Side-chain substitutions in a minibinder against a Sphingomonas amidase

The binder covers a patch of the Sphingomonas N-acetylmuramoyl-L-alanine amidase formed by a short helix and the loops beside it. The structures and outcomes described here are all computed, and none is measured in an assay.

The target sequence is: MTTPLAPWRAAARAPITRSISSIAVHCTATPAGRAVSAEQIRGWHLAKGWKDIGYHFVVGLDGTIEIGRPKAQPGAHVEGFNAHSIGVVYVGGTDAAGKPVDTRTPAQKAAMLDLLAELKGAHPAAVIKGHRDYSPDRNRDGQITPNEWLKACPCFDALTEYARVGRPA

The starting design, a 70-residue minibinder, is: QRRSERYMKLMRLRVRAFLDRIEIGDLAAFVTPEERRRFEELIRKPLREWTDEEIDFFNRLWRRAFDREI

Modelled complex:
């Protein structure tokens, strides 16, 4: 008997029927160093009136990867794009004053790379990009909607950082 | 409505979520010290005992905190 995969790795690899064109990277917009669990996020999303956590994977401060909503189901993490995306969130994204900042720990950076590589392997056509890279919702006069977190999340340039994930050597 | 079992269940979830956000420290930018003190006083009593004005106060804090995406 081979060693069983970690549950998150099995979930990331699992085949699903909905097509996936992007993998969206988010932050929880919570202060650096403050632990947040997938169960807490689920509670917050239920409190919004949602039926389940909106993200598919949650990356904790220590690099622990928790499964959120099953990958087979559309998430609730990028308006207009949930049907064909997978949502990955890391815990963090602000300083103590609530200002956007890249708070990823070394463990989170390693875990995110591992997770995104697994997801890209399972969904080779998907583009990995940050929440802010889905900015389709400007009104047509060129003005930006005043949602500062839509402009900042995930508080680093995920599109550039993960551009080569899953590329052959 | 506001006092229905379904509404009260939702409100309990919201109070729990708000307390979690206070514990992790991310509400300081959105809630004044006076508002936090008033909220801390408010949660000393059961939700069913909150007046309409107290419910309205909490709902304003809730919207401020949770209209930002997580």
């Amino acid at each position: 008997m081979t060693t069983p995969l970690a549950p998150w790795r099995a979930a990331a690899r699992a085949p699903i029927t909905r097509s996936i064109s992007s993998i969206a990277v988010h932050c929880t917009a919570t202060p650096a160093g403050r632990a947040v669990s997938a169960e807490q996020i689920r509670g917050w999303h239920l409190a919004k009136g949602w039926k389940d956590i909106g993200y598919h994977f949650v990356v904790g401060l220590d690099g622990t990867i928790e499964i959120g909503r099953p990958k087979a189901q559309p998430g609730a993490h990028v308006e207009g794009f949930n049907a064909h995306s997978i949502g990955v969130v890391y815990v963090g994204g602000t300083d103590a004053a609530g200002k956007p900042v890249d708070t990823r720990t070394p463990a989170q950076k390693a875990a995110m790379l591992d997770l995104l590589a697994e997801l890209k392997g399972a969904h080779p056509a998907a583009v990995i990009k940050g929440h802010r890279d889905y900015s389709p919702d400007r009104n047509r006069d060129g003005q930006i909607t005043p949602n500062e977190w839509l402009k900042a999340c995930p508080c680093f340039d995920a599109l550039t950082e993960y551009a080569r994930v899953g590329r052959p050597a | 409505q506001r006092r229905s079992e379904r509404y009260m269940k939702l409100m309990r979830l919201r109070v729990r979520a708000f307390l979690d956000r206070i514990e992790i420290g991310d509400l300081a930018a959105f809630v004044t010290p006076e508002e936090r003190r008033r909220f801390e006083e408010l949660i000393r009593k059961p939700l069913r005992e909150w007046t309409d004005e107290e419910i309205d106060f909490f709902n304003r804090l809730w919207r401020r905190a949770f209209d930002r995406e997580i």

The binder's first helix lies across Trp44, Leu46 and Ala47 of the target helix, with further contacts from its third helix, a loop and its C-terminal tail. Each variant is compared with the parent sequence, meaning the best design so far, and only a substitution that improves on the parent is carried forward.

Asp20Ala removes a first-helix carboxylate that rests against target Trp44 and hydrogen-bonds to it. The predicted outcome is a loss of affinity. The variant cannot be placed reliably on the target, which suggests that the bond to the indole NH helps to position the helix.

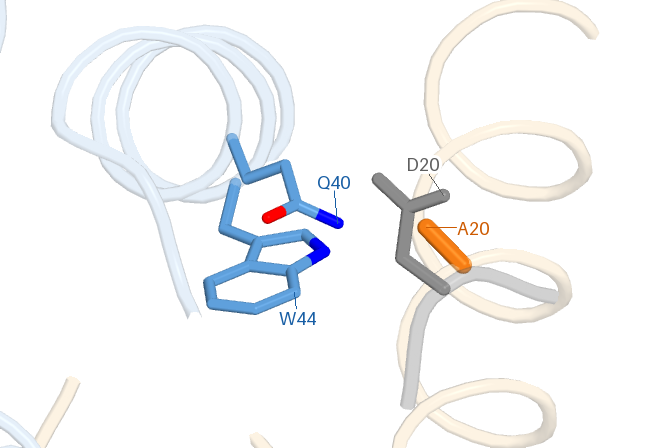
Asp20Ala is shown with the old side chain in gray, the new one in orange, and target Gln40 and Trp44 in blue. The close-ups each come from a single predicted structure, whose polar contacts are dashed; the description keeps to bonds found in a majority of the models.

Asp20Tyr replaces the same partner of target Trp44 with an aromatic ring. In the modelled complex, this variant binds less favorably than the parent sequence. Its placement is also uncertain. Since neither a smaller nor a larger residue serves, the position probably needs a short hydrogen-bond acceptor.

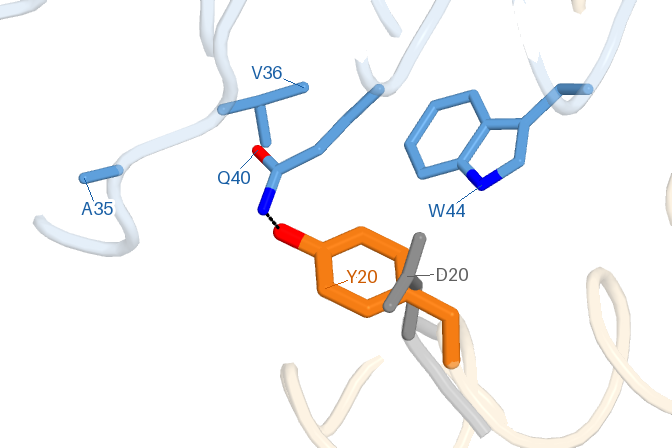
Asp20Tyr is shown with target Ala35, Val36, Gln40 and Trp44.

Leu27Pro alters the loop after the binder's first helix, where leucine makes no consistent contact with the target. The substitution appears to improve predicted binding greatly, and it enters the parent sequence. Pro27 meets target Ala97, and the binder shifts: its Ile70 leaves target Trp44 for Ala29 and Pro100, while its Asp26 eases away from target Pro31. Proline may stiffen the loop in a shape that suits this surface.

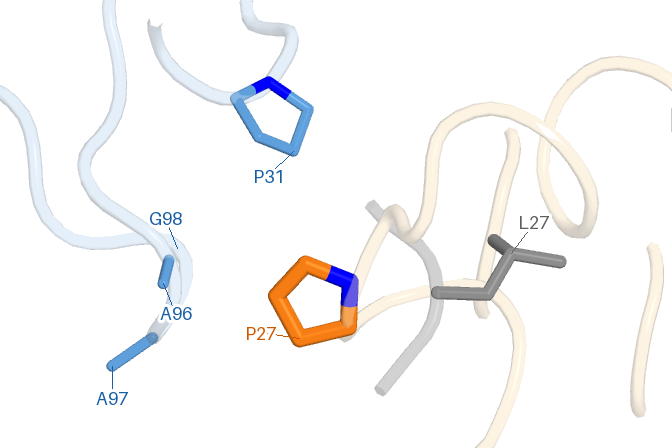
Leu27Pro is shown with target Pro31, Ala96, Ala97 and Gly98.

Ile70Val shortens the binder's terminal residue, which now lies against target Ala29 and Pro100. Essentially no change in affinity is predicted, and the parent keeps isoleucine. Valine has no persistent partner, and binder Ile24 loses touch with target Val36, so these nonpolar contacts may contribute little.

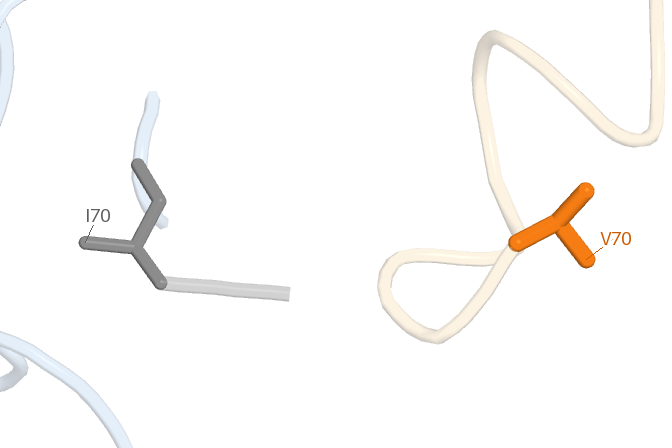
Ile70Val is shown with the old binder laid onto the new pose and no target residue close enough to draw.

Ala17Gly removes a first-helix methyl group that sits against target Trp44. The variant is computed to bind less favorably than the parent. Gly17 makes a backbone hydrogen bond to Trp44, but the binder moves, losing the bond from Asp20 and the packing of Arg21 against that ring. New tail contacts with target Thr28, Tyr55 and Trp149 apparently do not compensate. Glycine probably leaves a gap and loosens the helix.

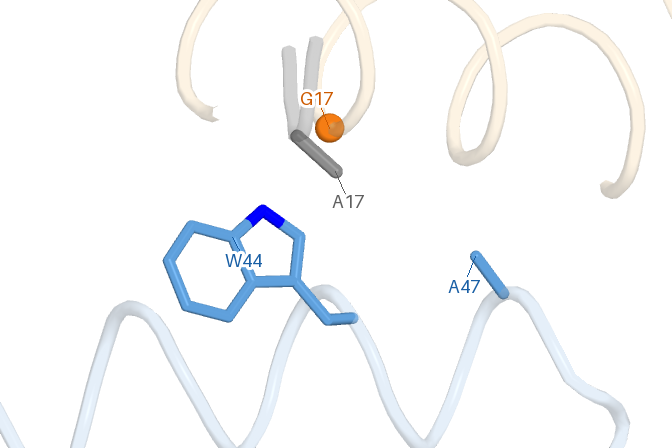
Ala17Gly is shown with target Trp44 and Ala47.

Arg21Trp puts a rigid ring one helical turn further along, where arginine leans on target Trp44. This appears to impair predicted binding severely. The new tryptophan meets target Thr30, which binder Ile24 no longer reaches, and the shifted binder loses its Asp20 hydrogen bond. The ring seems too bulky to preserve the arrangement around Trp44.

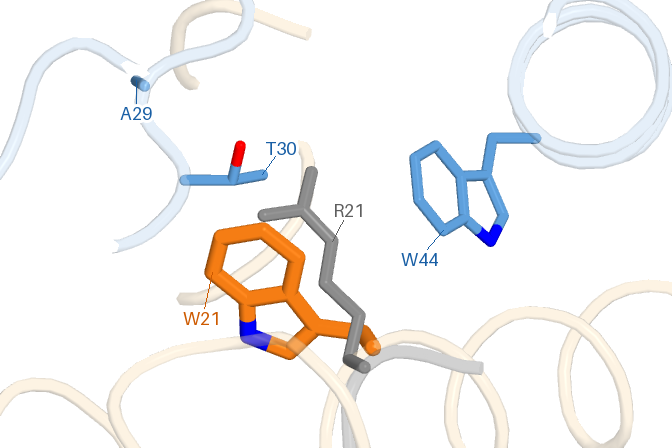
Arg21Trp is shown with target Ala29, Thr30 and Trp44.

Glu69Asp shortens a binder tail residue that forms a salt bridge with target Lys151. The prediction is a loss of affinity. Aspartate holds no lasting contact, binder Ile70 parts from target Pro100, and binder Ile24 loses packing against target Arg34 and Val36. Because the charge is unchanged, reach is the likely problem.

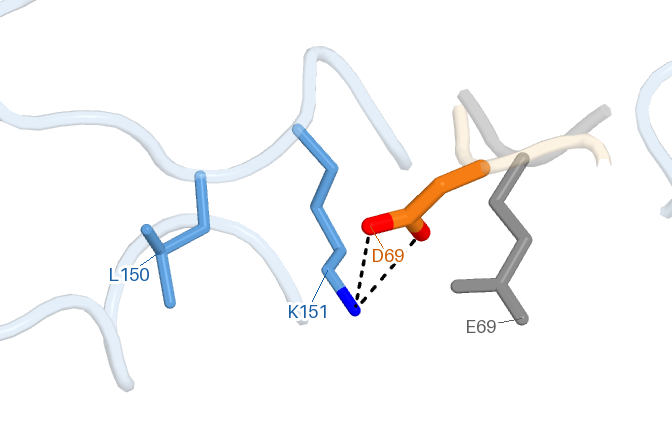
Glu69Asp is shown with target Leu150 and Lys151.

Ile24Trp enlarges a first-helix residue that nestles among target Thr30, Arg34, Val36 and Trp44 and makes a backbone hydrogen bond with Arg34. The modelled variant binds far less favorably than the parent. No dependable arrangement of the complex emerges, plausibly because an indole cannot fit the space that isoleucine fills.

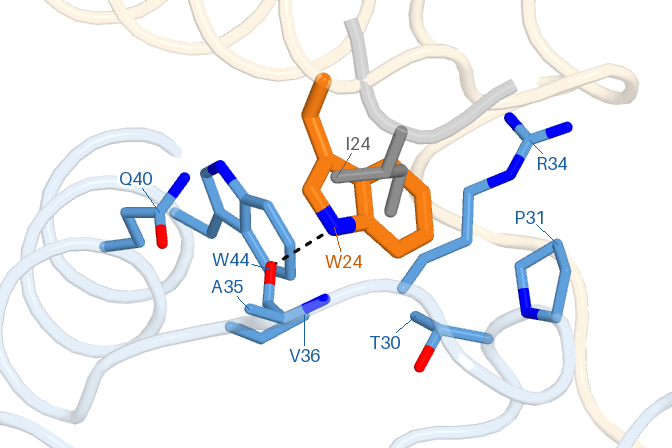
Ile24Trp is shown among target residues including Thr30, Arg34, Val36 and Trp44.

Glu23Gln neutralizes a first-helix residue that only grazes target Arg34. It appears to impair predicted binding. Glutamine is just as peripheral, but the binder shifts, giving up contacts with target Val36 and Pro100 as its Ile70 gains a backbone hydrogen bond to target Tyr55. A longer-range attraction to Arg34 may be lost, although the direct contacts do not explain the result.

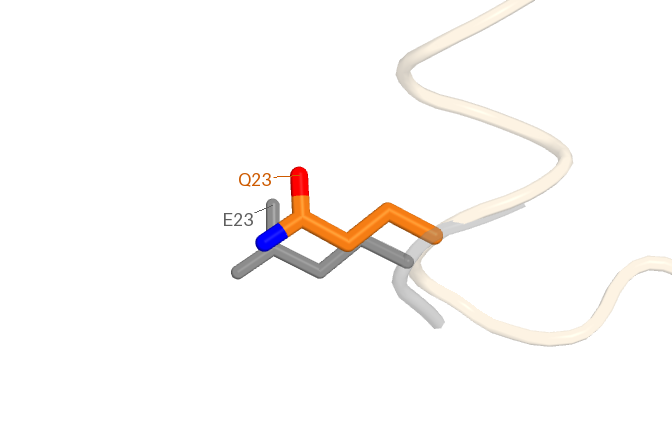
Glu23Gln is shown with no target residue near enough to draw.

Ile70Glu places a charge on the binder side chain that touches target Ala29 and Pro100. Affinity is predicted to fall. Glutamate instead hydrogen-bonds to target His26 and His131 and lies against Cys153, while binder Ile24 loses target Val36. Since valine gives up the original packing without penalty, the cost may lie in stripping water from the carboxylate.

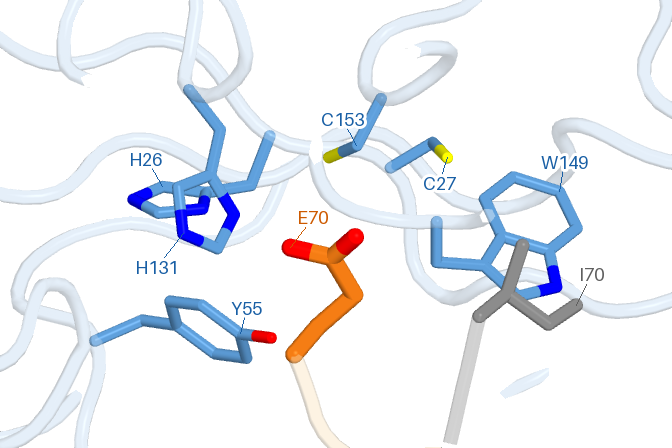
Ile70Glu is shown near target His26, His131 and Cys153, with the old binder laid onto the new pose.

Asp26Lys reverses the charge of a binder loop residue that brushes target Pro31. In the computed complex, the variant binds much less favorably than the parent. Lysine only skims target Pro31 and Gly98, and the binder moves, separating its Pro27 from target Ala97 and its Ile70 from target Ala29 and Pro100. Aspartate may matter mainly by supporting the shape of the loop.

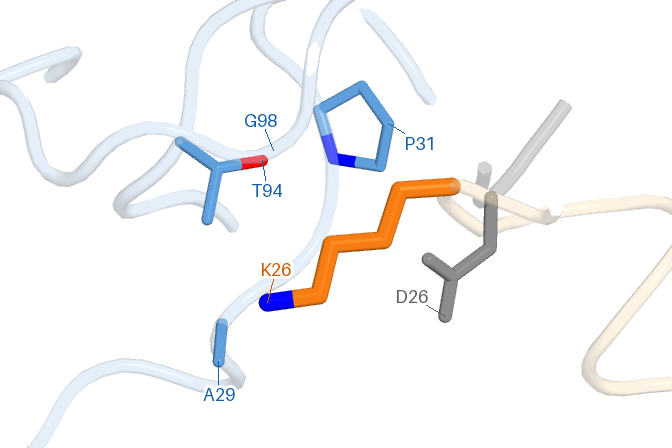
Asp26Lys is shown with target Ala29, Pro31, Thr94 and Gly98.

Ala17Lys introduces a long, charged side chain where the binder's methyl group meets target Trp44. It appears to weaken predicted binding sharply. The variant has no well-defined position on the target. Taken with the glycine result, this suggests a tight space that suits a methyl group and little more.

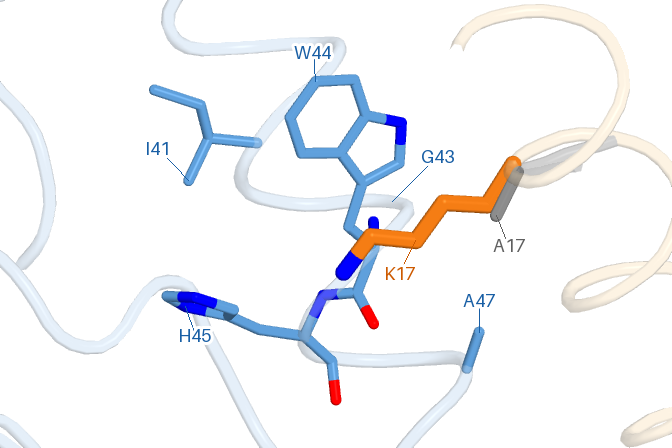
Ala17Lys is shown near target Gly43, Trp44 and Ala47, with the variant laid onto the earlier design's pose.

Trp62Phe reduces the third-helix aromatic residue that covers target Ala47. The predicted outcome is a large gain of affinity, and Phe62 joins Pro27 in the parent sequence. Phenylalanine touches the same alanine, so the contacts alone do not account for the gain. The smaller, wholly nonpolar ring may simply fit more easily.

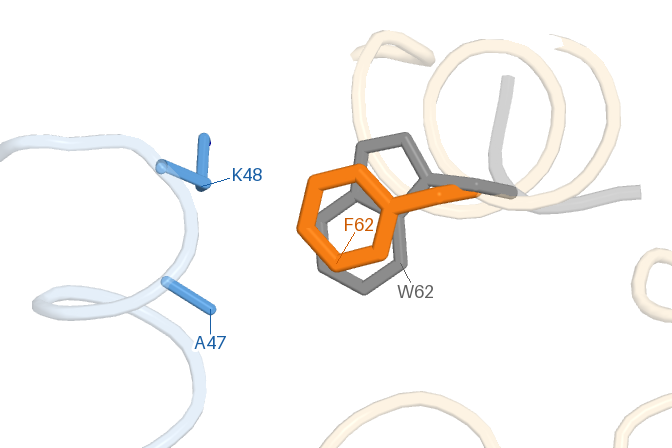
Trp62Phe is shown with target Ala47 and Lys48.

Arg14Lys changes a first-helix residue that lies against target Ala47 and hydrogen-bonds to its backbone. The modelled variant binds about as favorably as the parent, which retains arginine. Lysine keeps the packing without the hydrogen bond, implying that this bond adds little.

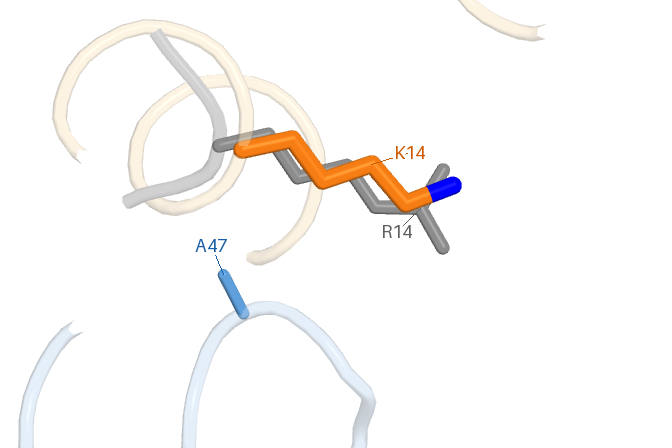
Arg14Lys is shown with target Ala47.

Glu69Phe exchanges the binder's salt-bridge partner for target Lys151 for an aromatic residue. This appears to impair predicted binding greatly. Phenylalanine moves to target Thr28 and Trp44 and makes a backbone hydrogen bond to Lys48. The binder shifts too, its Arg21 leaving Trp44 and its Pro27 leaving target Ala97. Like aspartate, the ring forfeits the salt bridge, and it probably also competes with the first helix for Trp44.

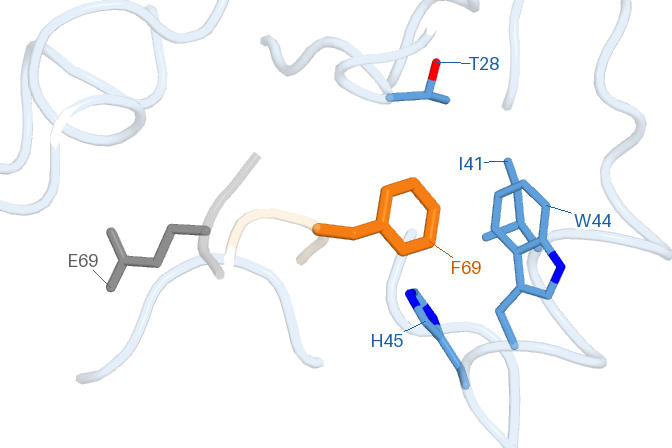
Glu69Phe is shown near target Thr28, Ile41, Trp44 and His45, with the old binder laid onto the new pose.

Leu10Ala trims a first-helix side chain in contact with target Ala47. A large loss of affinity is predicted. Alanine no longer keeps hold of the target, though other binder residues gain contacts with target Gln40 and Lys48. Leucine probably completes a nonpolar enclosure around Ala47.

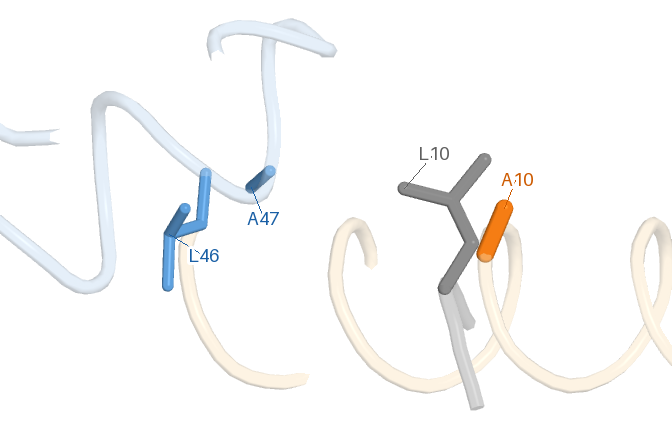
Leu10Ala is shown with target Leu46 and Ala47.

Arg21Lys keeps the positive charge of the binder residue flanking target Trp44 but reduces its head group. In the modelled complex, the variant binds more favorably than the parent, and Lys21 is carried forward. Lysine still lies along Trp44, and binder Asp26 settles back against target Pro31. Given the tryptophan result, a slender, flexible chain seems to fit best here.

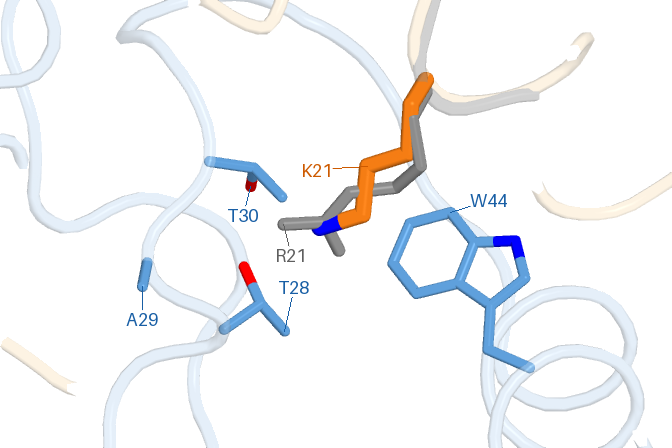
Arg21Lys is shown with target Thr28, Ala29, Thr30 and Trp44.

Phe62Arg replaces the binder ring over target Ala47 with a charged side chain. It appears to impair predicted binding severely. Arginine finds no stable contact, and the binder is displaced, consistent with a site that prefers a compact nonpolar ring.

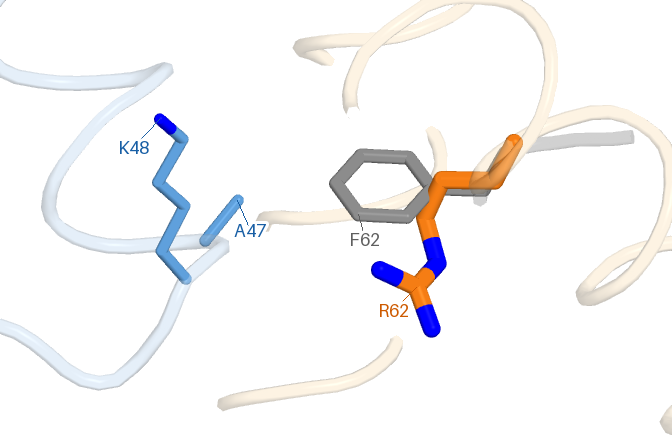
Phe62Arg is shown with target Ala47 and Lys48.

The best design carries Leu27Pro, Trp62Phe and Arg21Lys, and is predicted, with a confidently modelled interface, to bind far more favorably than the starting design.

Its sequence is: QRRSERYMKLMRLRVRAFLDKIEIGDPAAFVTPEERRRFEELIRKPLREWTDEEIDFFNRLFRRAFDREI

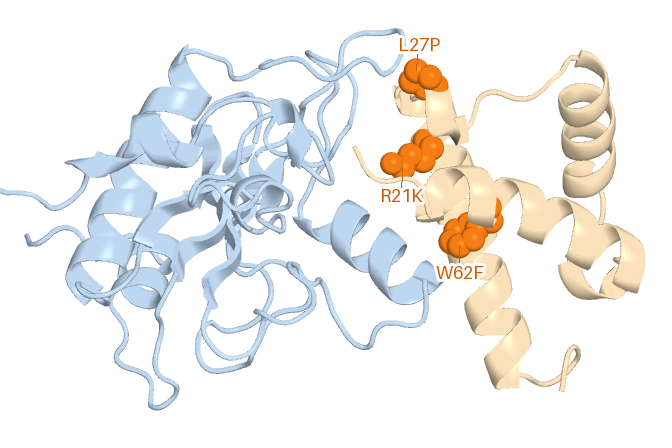
The whole final complex is shown with the target in pale blue, the binder in pale orange, and the side chains that differ from the start as orange spheres.

The predictions favor a binder built around target Trp44 and Ala47. At Trp44, they favor alanine at binder position 17, a hydrogen-bonding aspartate at 20, a slender lysine at 21 and a branched isoleucine at 24. At Ala47, they favor leucine at binder position 10 and phenylalanine at 62, with either arginine or lysine at 14. Binder Leu13 and Phe66 also touch this helix but are untested. Toward the edges, the preferred binder has proline at 27, acidic residues at 23 and 26, a glutamate at 69 long enough to reach target Lys151, and isoleucine or valine at 70. The predictions disfavor added bulk around Trp44, trimmed side chains at binder positions 10, 17 and 20, arginine at 62 and glutamate at 70.